# Side-chain changes in a minibinder against a Variovorax FHA domain-containing protein

The target was an FHA domain-containing protein from Variovorax.

Target sequence: MHRLIVMTKSGTPRLIALQAGRTRIGRDANNAVVLDSVKVSRSHAEIDATRGAAVLVDLGSSNGTRVNGRKVRWQALKHRDLIALGDVELRFLADGSGRTDMATLSLAVDSRTGSLERAAFARVLTPGR

Starting binder sequence: QSRKDQKLILKELQDLMLEPMVKFVKKGIIKAPKADINSPEFYTELYKQVIKNESKIPKYQLRNFKNLFFFYLKMVKELKQ

A model of the two together, with the target as the first chain:
């Protein structure tokens, strides 16, 4: 199940599970994900996960939709992509992807010399570095 | 938001802060913190290292790191309640 971390300046981060199919996001109460910000359009964006992979689509928003700092009309989302809708940030977490348990990260960094073990371990898991 | 969800968010914020900074640790631009990687002290020290060396870090990565640290502190505060 794909998830979003919703990060608003006025609150604490929230985790939202994405249903299969299409998830509309916006300020209007009829959206599946409701964002309480005047900088967010009433029907701002939609995440289409009907085929398993998630595609973010801007619905003609006033302030635009950004992925990793770039304004988009649509974007196939990757694990940990940063989505900005107006002044609200959402972090996309792909289903079953990129989870690194803390024991694995601790092993990579847990060196008496301030070792780069976390970097080396992460690099082994990420081909082409 | 359940305590389990809050801990998952905290873990993801920690990973999102740490992962992009690894290359700067390798280059000797920032020093790896000595504190426990699961502790707030680790990420506070990481933040100090990033700010101390901000001129050597691309602006987009610096901005993203600062925003993540802001939300991280909010989550730490929330988990204390």
């Amino acid at each position: 199940m794909h998830r979003l971390i919703v990060m608003t300046k006025s609150g604490t981060p929230r985790l939202i599970a994405l249903q299969a199919g299409r998830t509309r996001i916006g300020r209007d109460a009829n959206n599946a994900v409701v964002l309480d910000s005047v900088k967010v359009s009433r029907s701002h964006a939609e995440i289409d996960a009907t085929r398993g992979a998630a595609v973010l689509v801007d619905l003609g928003s006033s302030n635009g939709t950004r992925v990793n700092g770039r304004k988009v009309r649509w974007q196939a989302l990757k694990h940990r992509d940063l989505i900005a809708l107006g002044d609200v940030e959402l972090r996309f977490l792909a289903d079953g992807s990129g989870r690194t348990d803390m024991a694995t990260l601790s092993l990579a960094v847990d060196s008496r010399t301030g070792s780069l073990e976390r970097a080396a371990f992460a690099r082994v898991l990420t081909p082409g570095r | 938001q359940s305590r389990k969800d809050q801990k998952l968010i905290l873990k993801e914020l920690q990973d999102l802060m740490l992962e992009p900074m690894v290359k700067f640790v390798k280059k000797g631009i920032i020093k790896a913190p000595k504190a426990d990687i699961n502790s707030p002290e680790f990420y506070t020290e990481l933040y100090k290292q990033v700010i101390k060396n901000e001129s050597k870090i691309p602006k987009y990565q610096l901005r993203n790191f600062k925003n993540l640290f802001f939300f991280y502190l909010k989550m730490v505060k929330e988990l204390k309640q």

All structures and binding effects described here were computed, and would need to be confirmed by experiment.

## Helix 1 and the contact with target Pro13

Owing to L18I, the first change, the complex was predicted to strengthen. Leu18, in helix 1 of the binder, had only grazed target Val109, and Ile18 made no lasting contact with the target. The binder moved, however, and its Tyr60 came to rest against target Gly69, forming a hydrogen bond to that residue's backbone. The benefit was therefore probably indirect. This mutant became the parent sequence, the best design so far and the basis for further changes.

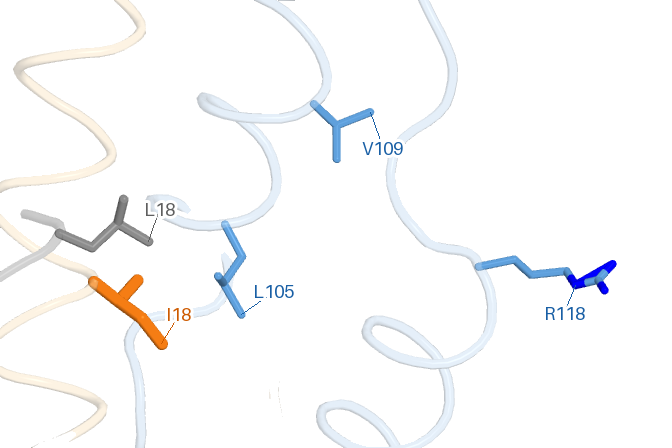
The L18I change near target Leu105, Val109 and Arg118, with the old side chain in gray, the new one in orange and target residues in blue. The close-ups each come from a single predicted structure, whose polar contacts are dashed; the discussion ignores those that don't recur across predictions.

Against the parent sequence, the M75I mutant lost on predicted affinity. Met75, in binder helix 3, lay against target Pro13, and isoleucine kept that contact while the binder shifted. A flexible, unbranched methionine may fit the proline ring more easily than a branched side chain, although the contacts alone did not explain the loss. Met75 was retained.

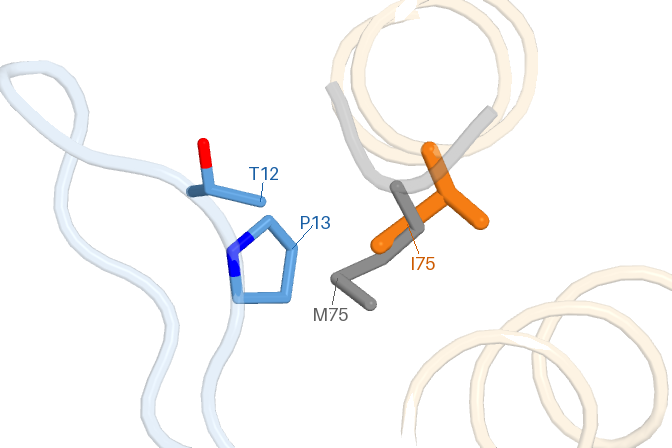
The M75I change beside target Thr12 and Pro13.

In this binder, L8F and P20A together boosted predicted binding. Leu8 in helix 1 had touched only target Leu15, whereas Phe8 also reached target Arg3 and Leu93. Neither proline nor alanine at binder position 20 held a contact with the target, and binder Tyr60 lost a hydrogen bond to the backbone of target Asn68. The larger ring plausibly covered more of the target's strands, while alanine may have made helix 1 more regular, but their contributions were not separated. Both changes entered the parent sequence.

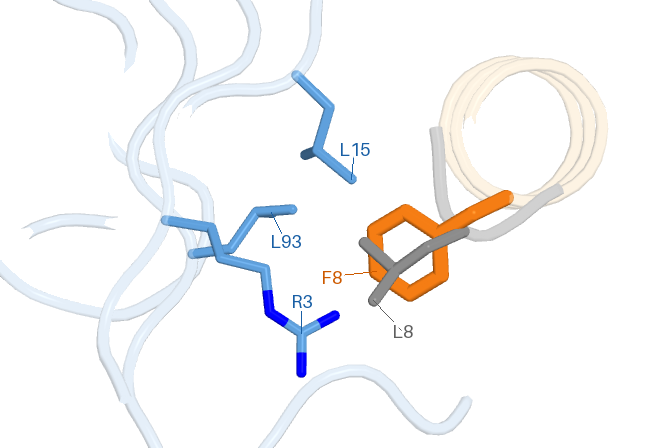
The L8F change with target Arg3, Leu15 and Leu93.

The computed affinity of the V25I mutant came out about even with that of the parent sequence. Val25, further along binder helix 1, had no persistent partner on the target, and isoleucine merely brushed target Thr113. One extra carbon at the margin of the interface apparently added little, and the change was not kept.

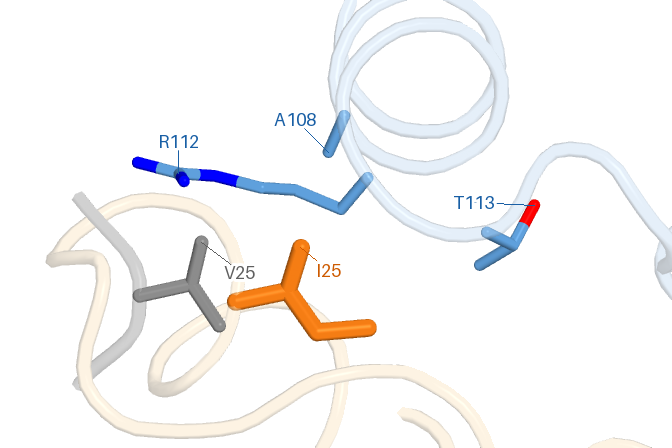
The V25I change near target Ala108, Arg112 and Thr113.

Following F8Y, the modelled complex was about equally stable. Although the binder adjusted its position, Tyr8 covered target Arg3, Leu15 and Leu93 as Phe8 had done. This suggested that either aromatic ring could serve this patch and that the hydroxyl offered no clear advantage. The parent sequence kept Phe8.

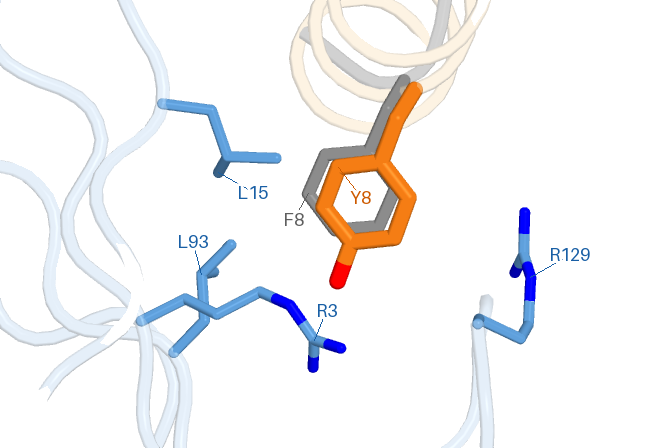
The F8Y change with target Arg3, Leu15, Leu93 and Arg129.

## Helix 3 and the target loops

With Y60L, the binder was expected to bind far less tightly. Tyr60 in helix 3 had lain across target Asn68 and Gly69 and formed a hydrogen bond to the Gly69 backbone. Leucine, which is shorter and has no hydroxyl, maintained none of these interactions. Contacts also disappeared between binder Lys26 and target Leu107, and between binder Phe70 and target Lys9. The tyrosine thus appeared to anchor the binder to this loop, and it was left in place.

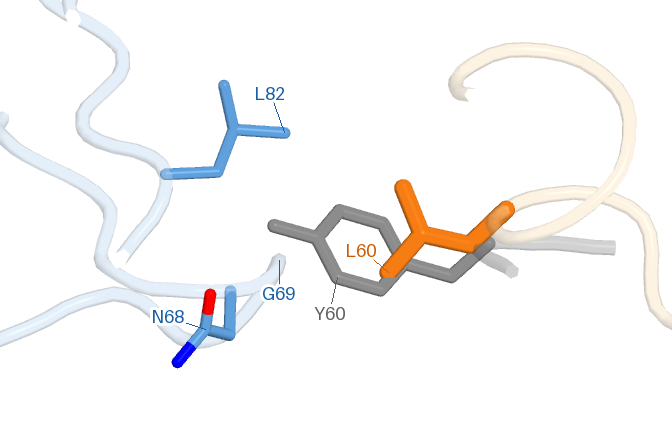
The Y60L change with target Asn68, Gly69 and Leu82.

Owing to F71Y, the predicted complex strengthened. Phe71 in binder helix 3 had contacted target Met7, Thr8, Lys9 and Pro13, and tyrosine kept all of these except Lys9. Nearby, binder Lys74 settled against target Gly11 and Pro13. No hydrogen bond from the new hydroxyl to the target was seen, so the gain may have come from a closer seating of the helix along this loop. F71Y was carried into the parent sequence.

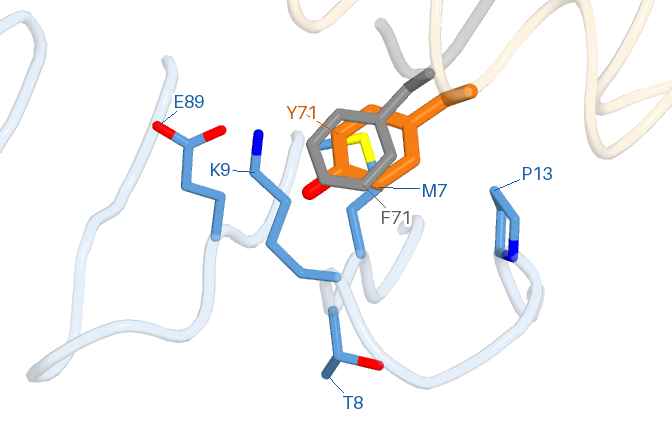
The F71Y change among target Met7, Thr8, Lys9, Pro13 and Glu89.

## The middle of helix 1 and the target strands

Against the parent sequence, the mutant carrying K11E and L16F lost heavily on predicted affinity. Binder Lys11 had sat near the similarly charged target Arg123, whereas Glu11 contacted target Arg99 and made a backbone hydrogen bond with it. Binder Asp15 also gained a contact with that arginine. Phe16 lay against target Arg80 and Arg91, as Leu16 had, but binder Lys74 lost its contact with target Pro13. Since the charge reversal looked locally favorable, a poor fit of the rigid ring at position 16 was a plausible cause, though neither change was tested alone. Both were discarded.

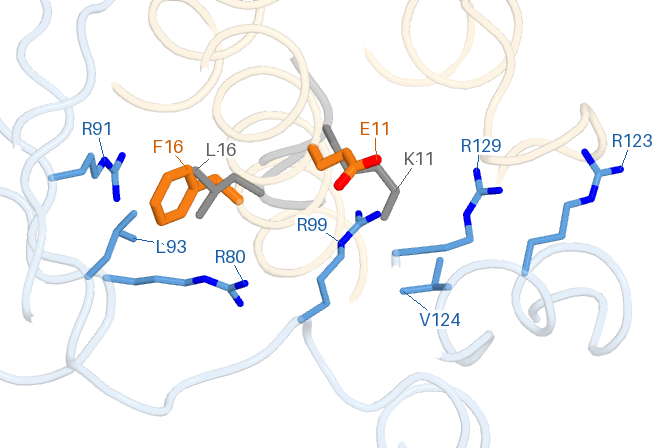
The L16F and K11E changes with target residues including Arg80, Arg91, Arg99 and Arg123.

In this binder, E12D sharply reduced predicted binding. Glu12 in helix 1 had rested on target Ile5 and Leu93 while forming a salt bridge with target Arg80. With aspartate, the binder could no longer be placed reliably on the target. Aspartate has the same charge but is one methylene shorter, which suggested that the site needed enough length to cross the hydrophobic residues and reach the arginine. Glu12 was retained.

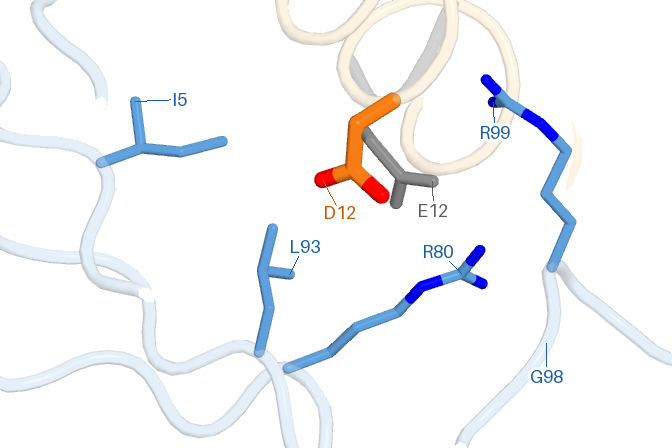
The E12D change with target residues including Ile5, Arg80 and Leu93.

The predicted affinity of the mutant combining I9E and I37R came out far behind that of the parent sequence. Binder Ile9 had nestled among target Ile5, Pro13, Arg14 and Leu15, and Ile37, in a binder loop, had touched target Ala120. The mutant gave no dependable binding arrangement, so its contacts could not be assigned. Placing a carboxylate in the largely nonpolar site of Ile9 would probably be costly, but the new arginine may also have contributed. Neither change was kept.

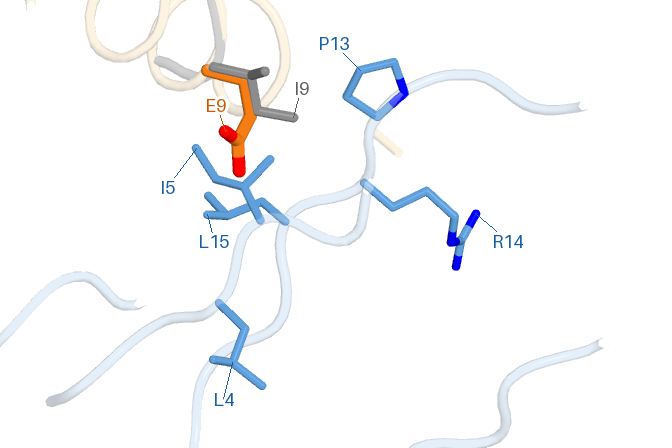
The I9E change, with the mutant superimposed on the earlier design's pose, beside target Leu4, Ile5, Pro13, Arg14 and Leu15.

## The target's C-terminal region and neighboring contacts

Following V22I and Y71M, the complex was predicted to be less stable. Binder Val22 had lightly touched target Ala108, and isoleucine added only faint contacts with target Thr104 and Leu105. Binder Met71 retained target Met7 and Pro13 but gave up Thr8. Along the same target loop, Lys9 lost its hydrogen bond with binder Asn67 and its contact with binder Phe70, and Gly11 lost its packing with binder Lys74. A new contact between binder Phe42 and target Leu116 did not compensate. The clustering of losses suggested that an aromatic ring at position 71 supported its neighbors, although an effect of V22I could not be excluded. The parent sequence was unchanged.

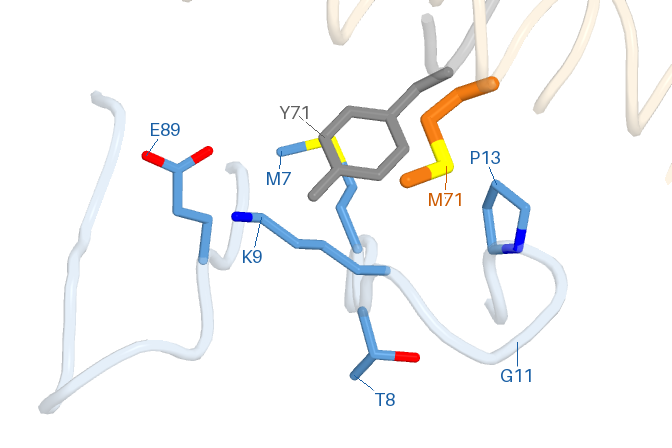
The Y71M change among target Met7, Thr8, Lys9, Gly11, Pro13 and Glu89.

With D15A and E78K, the binder was expected to bind about as tightly as before. Binder Asp15 had formed a salt bridge with target Arg80, whereas alanine touched target Thr100. Near the end of helix 3, Lys78 leaned on target Thr12 as Glu78 had. The binder shifted, its Phe42 gained a contact with target Val109, and its Arg63 lost a salt bridge with target Glu89. Both salt bridges seemed dispensable in this combination, though opposing effects may have cancelled. The pair was not adopted.

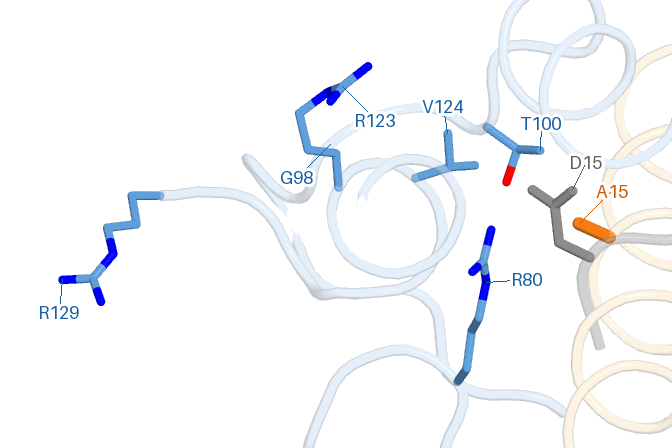
The D15A change with target residues including Arg80, Gly98 and Thr100.

With I18F, the predicted complex stayed about as strong as before. In the current parent sequence, binder Ile18 only skimmed target Val124, while phenylalanine made a firmer contact with target Met102. Added hydrophobic contact at this position evidently did not ensure a gain, and Ile18 was kept.

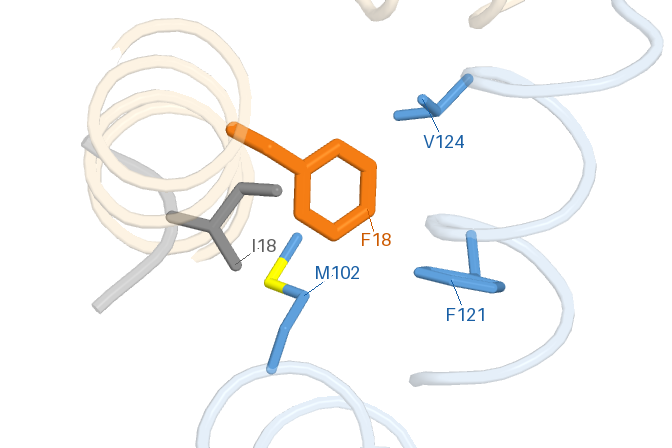
The I18F change near target Met102, Phe121 and Val124.

## Around target Leu15, Arg80 and Arg91

Against the parent sequence, the mutant with D5E and L16T lost by a wide margin on predicted affinity. Binder position 5 touched target Leu15 with either acidic side chain. Thr16, in contrast, scarcely reached target Arg80 and Arg91, against which Leu16 had fitted. Binder Gln1 also lost its packing against target Leu15, as did binder Lys74 against target Pro13. A small, polar threonine probably covered the aliphatic parts of the arginines poorly. Together with the earlier phenylalanine mutant, this suggested a preference for leucine's size and shape, although each result involved a second change. Neither D5E nor L16T was retained.

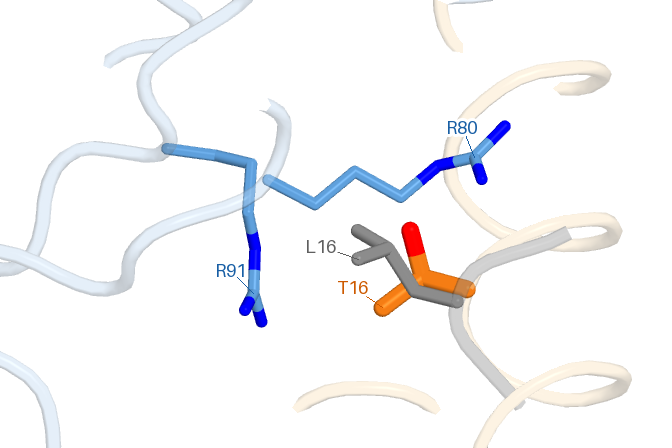
The L16T change beside target Arg80 and Arg91.

In this binder, F8T and D15M together reduced predicted binding. Thr8 kept target Leu15 but lost the contacts of Phe8 with target Arg3 and Leu93. Met15 exchanged the aspartate's salt bridge for packing against target Arg80, Asp101, Thr104, Leu105 and Leu125. As the binder moved, its Glu19 gained a hydrogen bond and packing with target Thr104, but its Glu12 approached the negative charge of target Asp101 and its Lys74 parted from target Pro13. Loss of the ring, the new repulsion, or both may have outweighed the added contacts. The mutant was set aside.

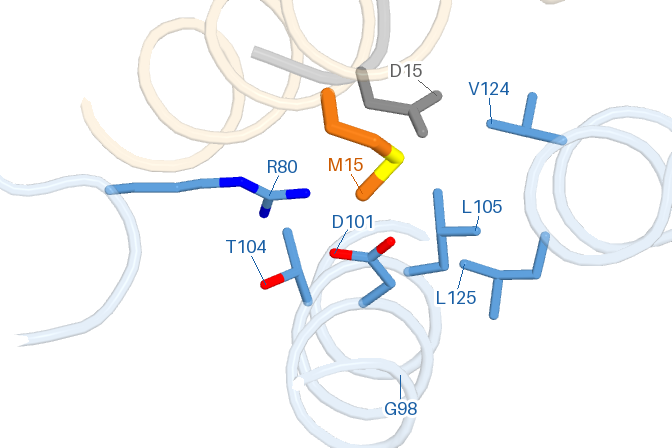
The D15M change with target residues including Arg80, Asp101, Thr104, Leu105 and Leu125.

The computed affinity of the L68A mutant came out far behind that of the parent sequence. Both leucine and alanine at this helix 3 position made only marginal contact with target Arg91, so direct contact did not account for the result. Elsewhere, binder Tyr60 lost its packing and hydrogen bond with target Gly69, and binder Asp15 lost its salt bridge with target Arg80. Binder Asn64 gained a hydrogen bond to target Arg91, and binder Asn67 met target Met7 and Leu82. This rearrangement suggested that the bulk of Leu68 helped to position the helices, and the leucine was retained.

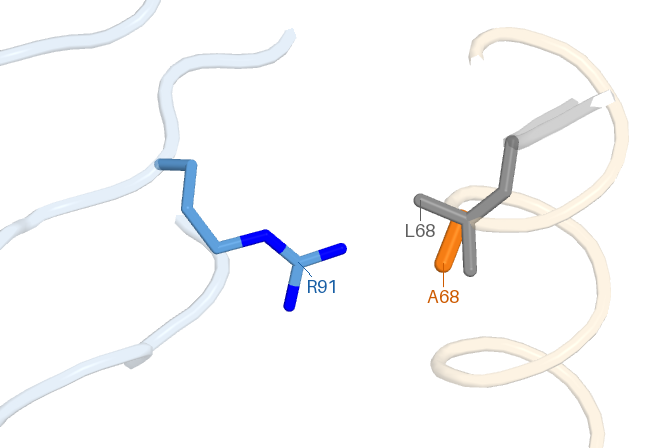
The L68A change beside target Arg91.

## The interface as a whole

The best design carried L8F, L18I, P20A and F71Y. It was predicted to bind far better than the starting design, and its interface was modelled with confidence.

Final binder sequence: QSRKDQKFILKELQDLMIEAMVKFVKKGIIKAPKADINSPEFYTELYKQVIKNESKIPKYQLRNFKNLFFYYLKMVKELKQ

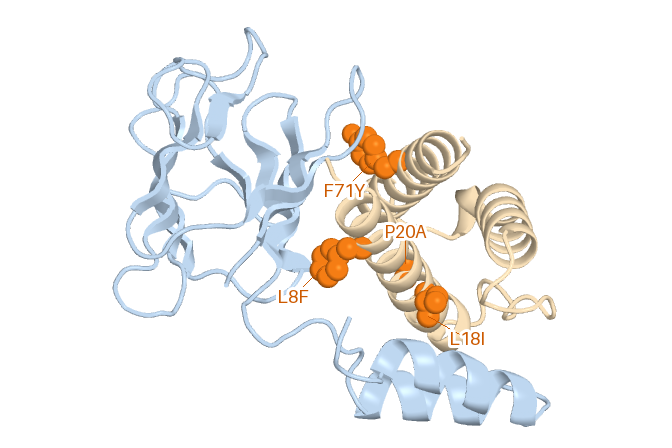
The whole final complex, with the target in pale blue, the binder in pale orange and the side chains that differ from the start as orange spheres.

On binder helix 1, the predictions favored a largely hydrophobic face against the target's strands: phenylalanine or tyrosine at position 8 over target Arg3, Leu15 and Leu93, isoleucine at 9 beside target Ile5 and Pro13, and leucine at 16 against target Arg80 and Arg91. These preferences rested mostly on paired changes. Position 12, tested alone, favored the full length of glutamate, which bridged to target Arg80. Isoleucine at 18 appeared to help indirectly, and phenylalanine served about as well there.

On helix 3, the predictions favored tyrosine at 60 against the backbone of target Gly69, tyrosine at 71 against target Met7, Thr8 and Pro13, methionine over isoleucine at 75, and leucine over alanine at 68. They argued against shortening binder Glu12, Tyr60 or Leu68 and, less directly, against introducing charge at 9, placing phenylalanine or threonine at 16, or removing the rings at 8 and 71. Enlarging the peripheral side chains at 18 and 25 brought no clear predicted gain.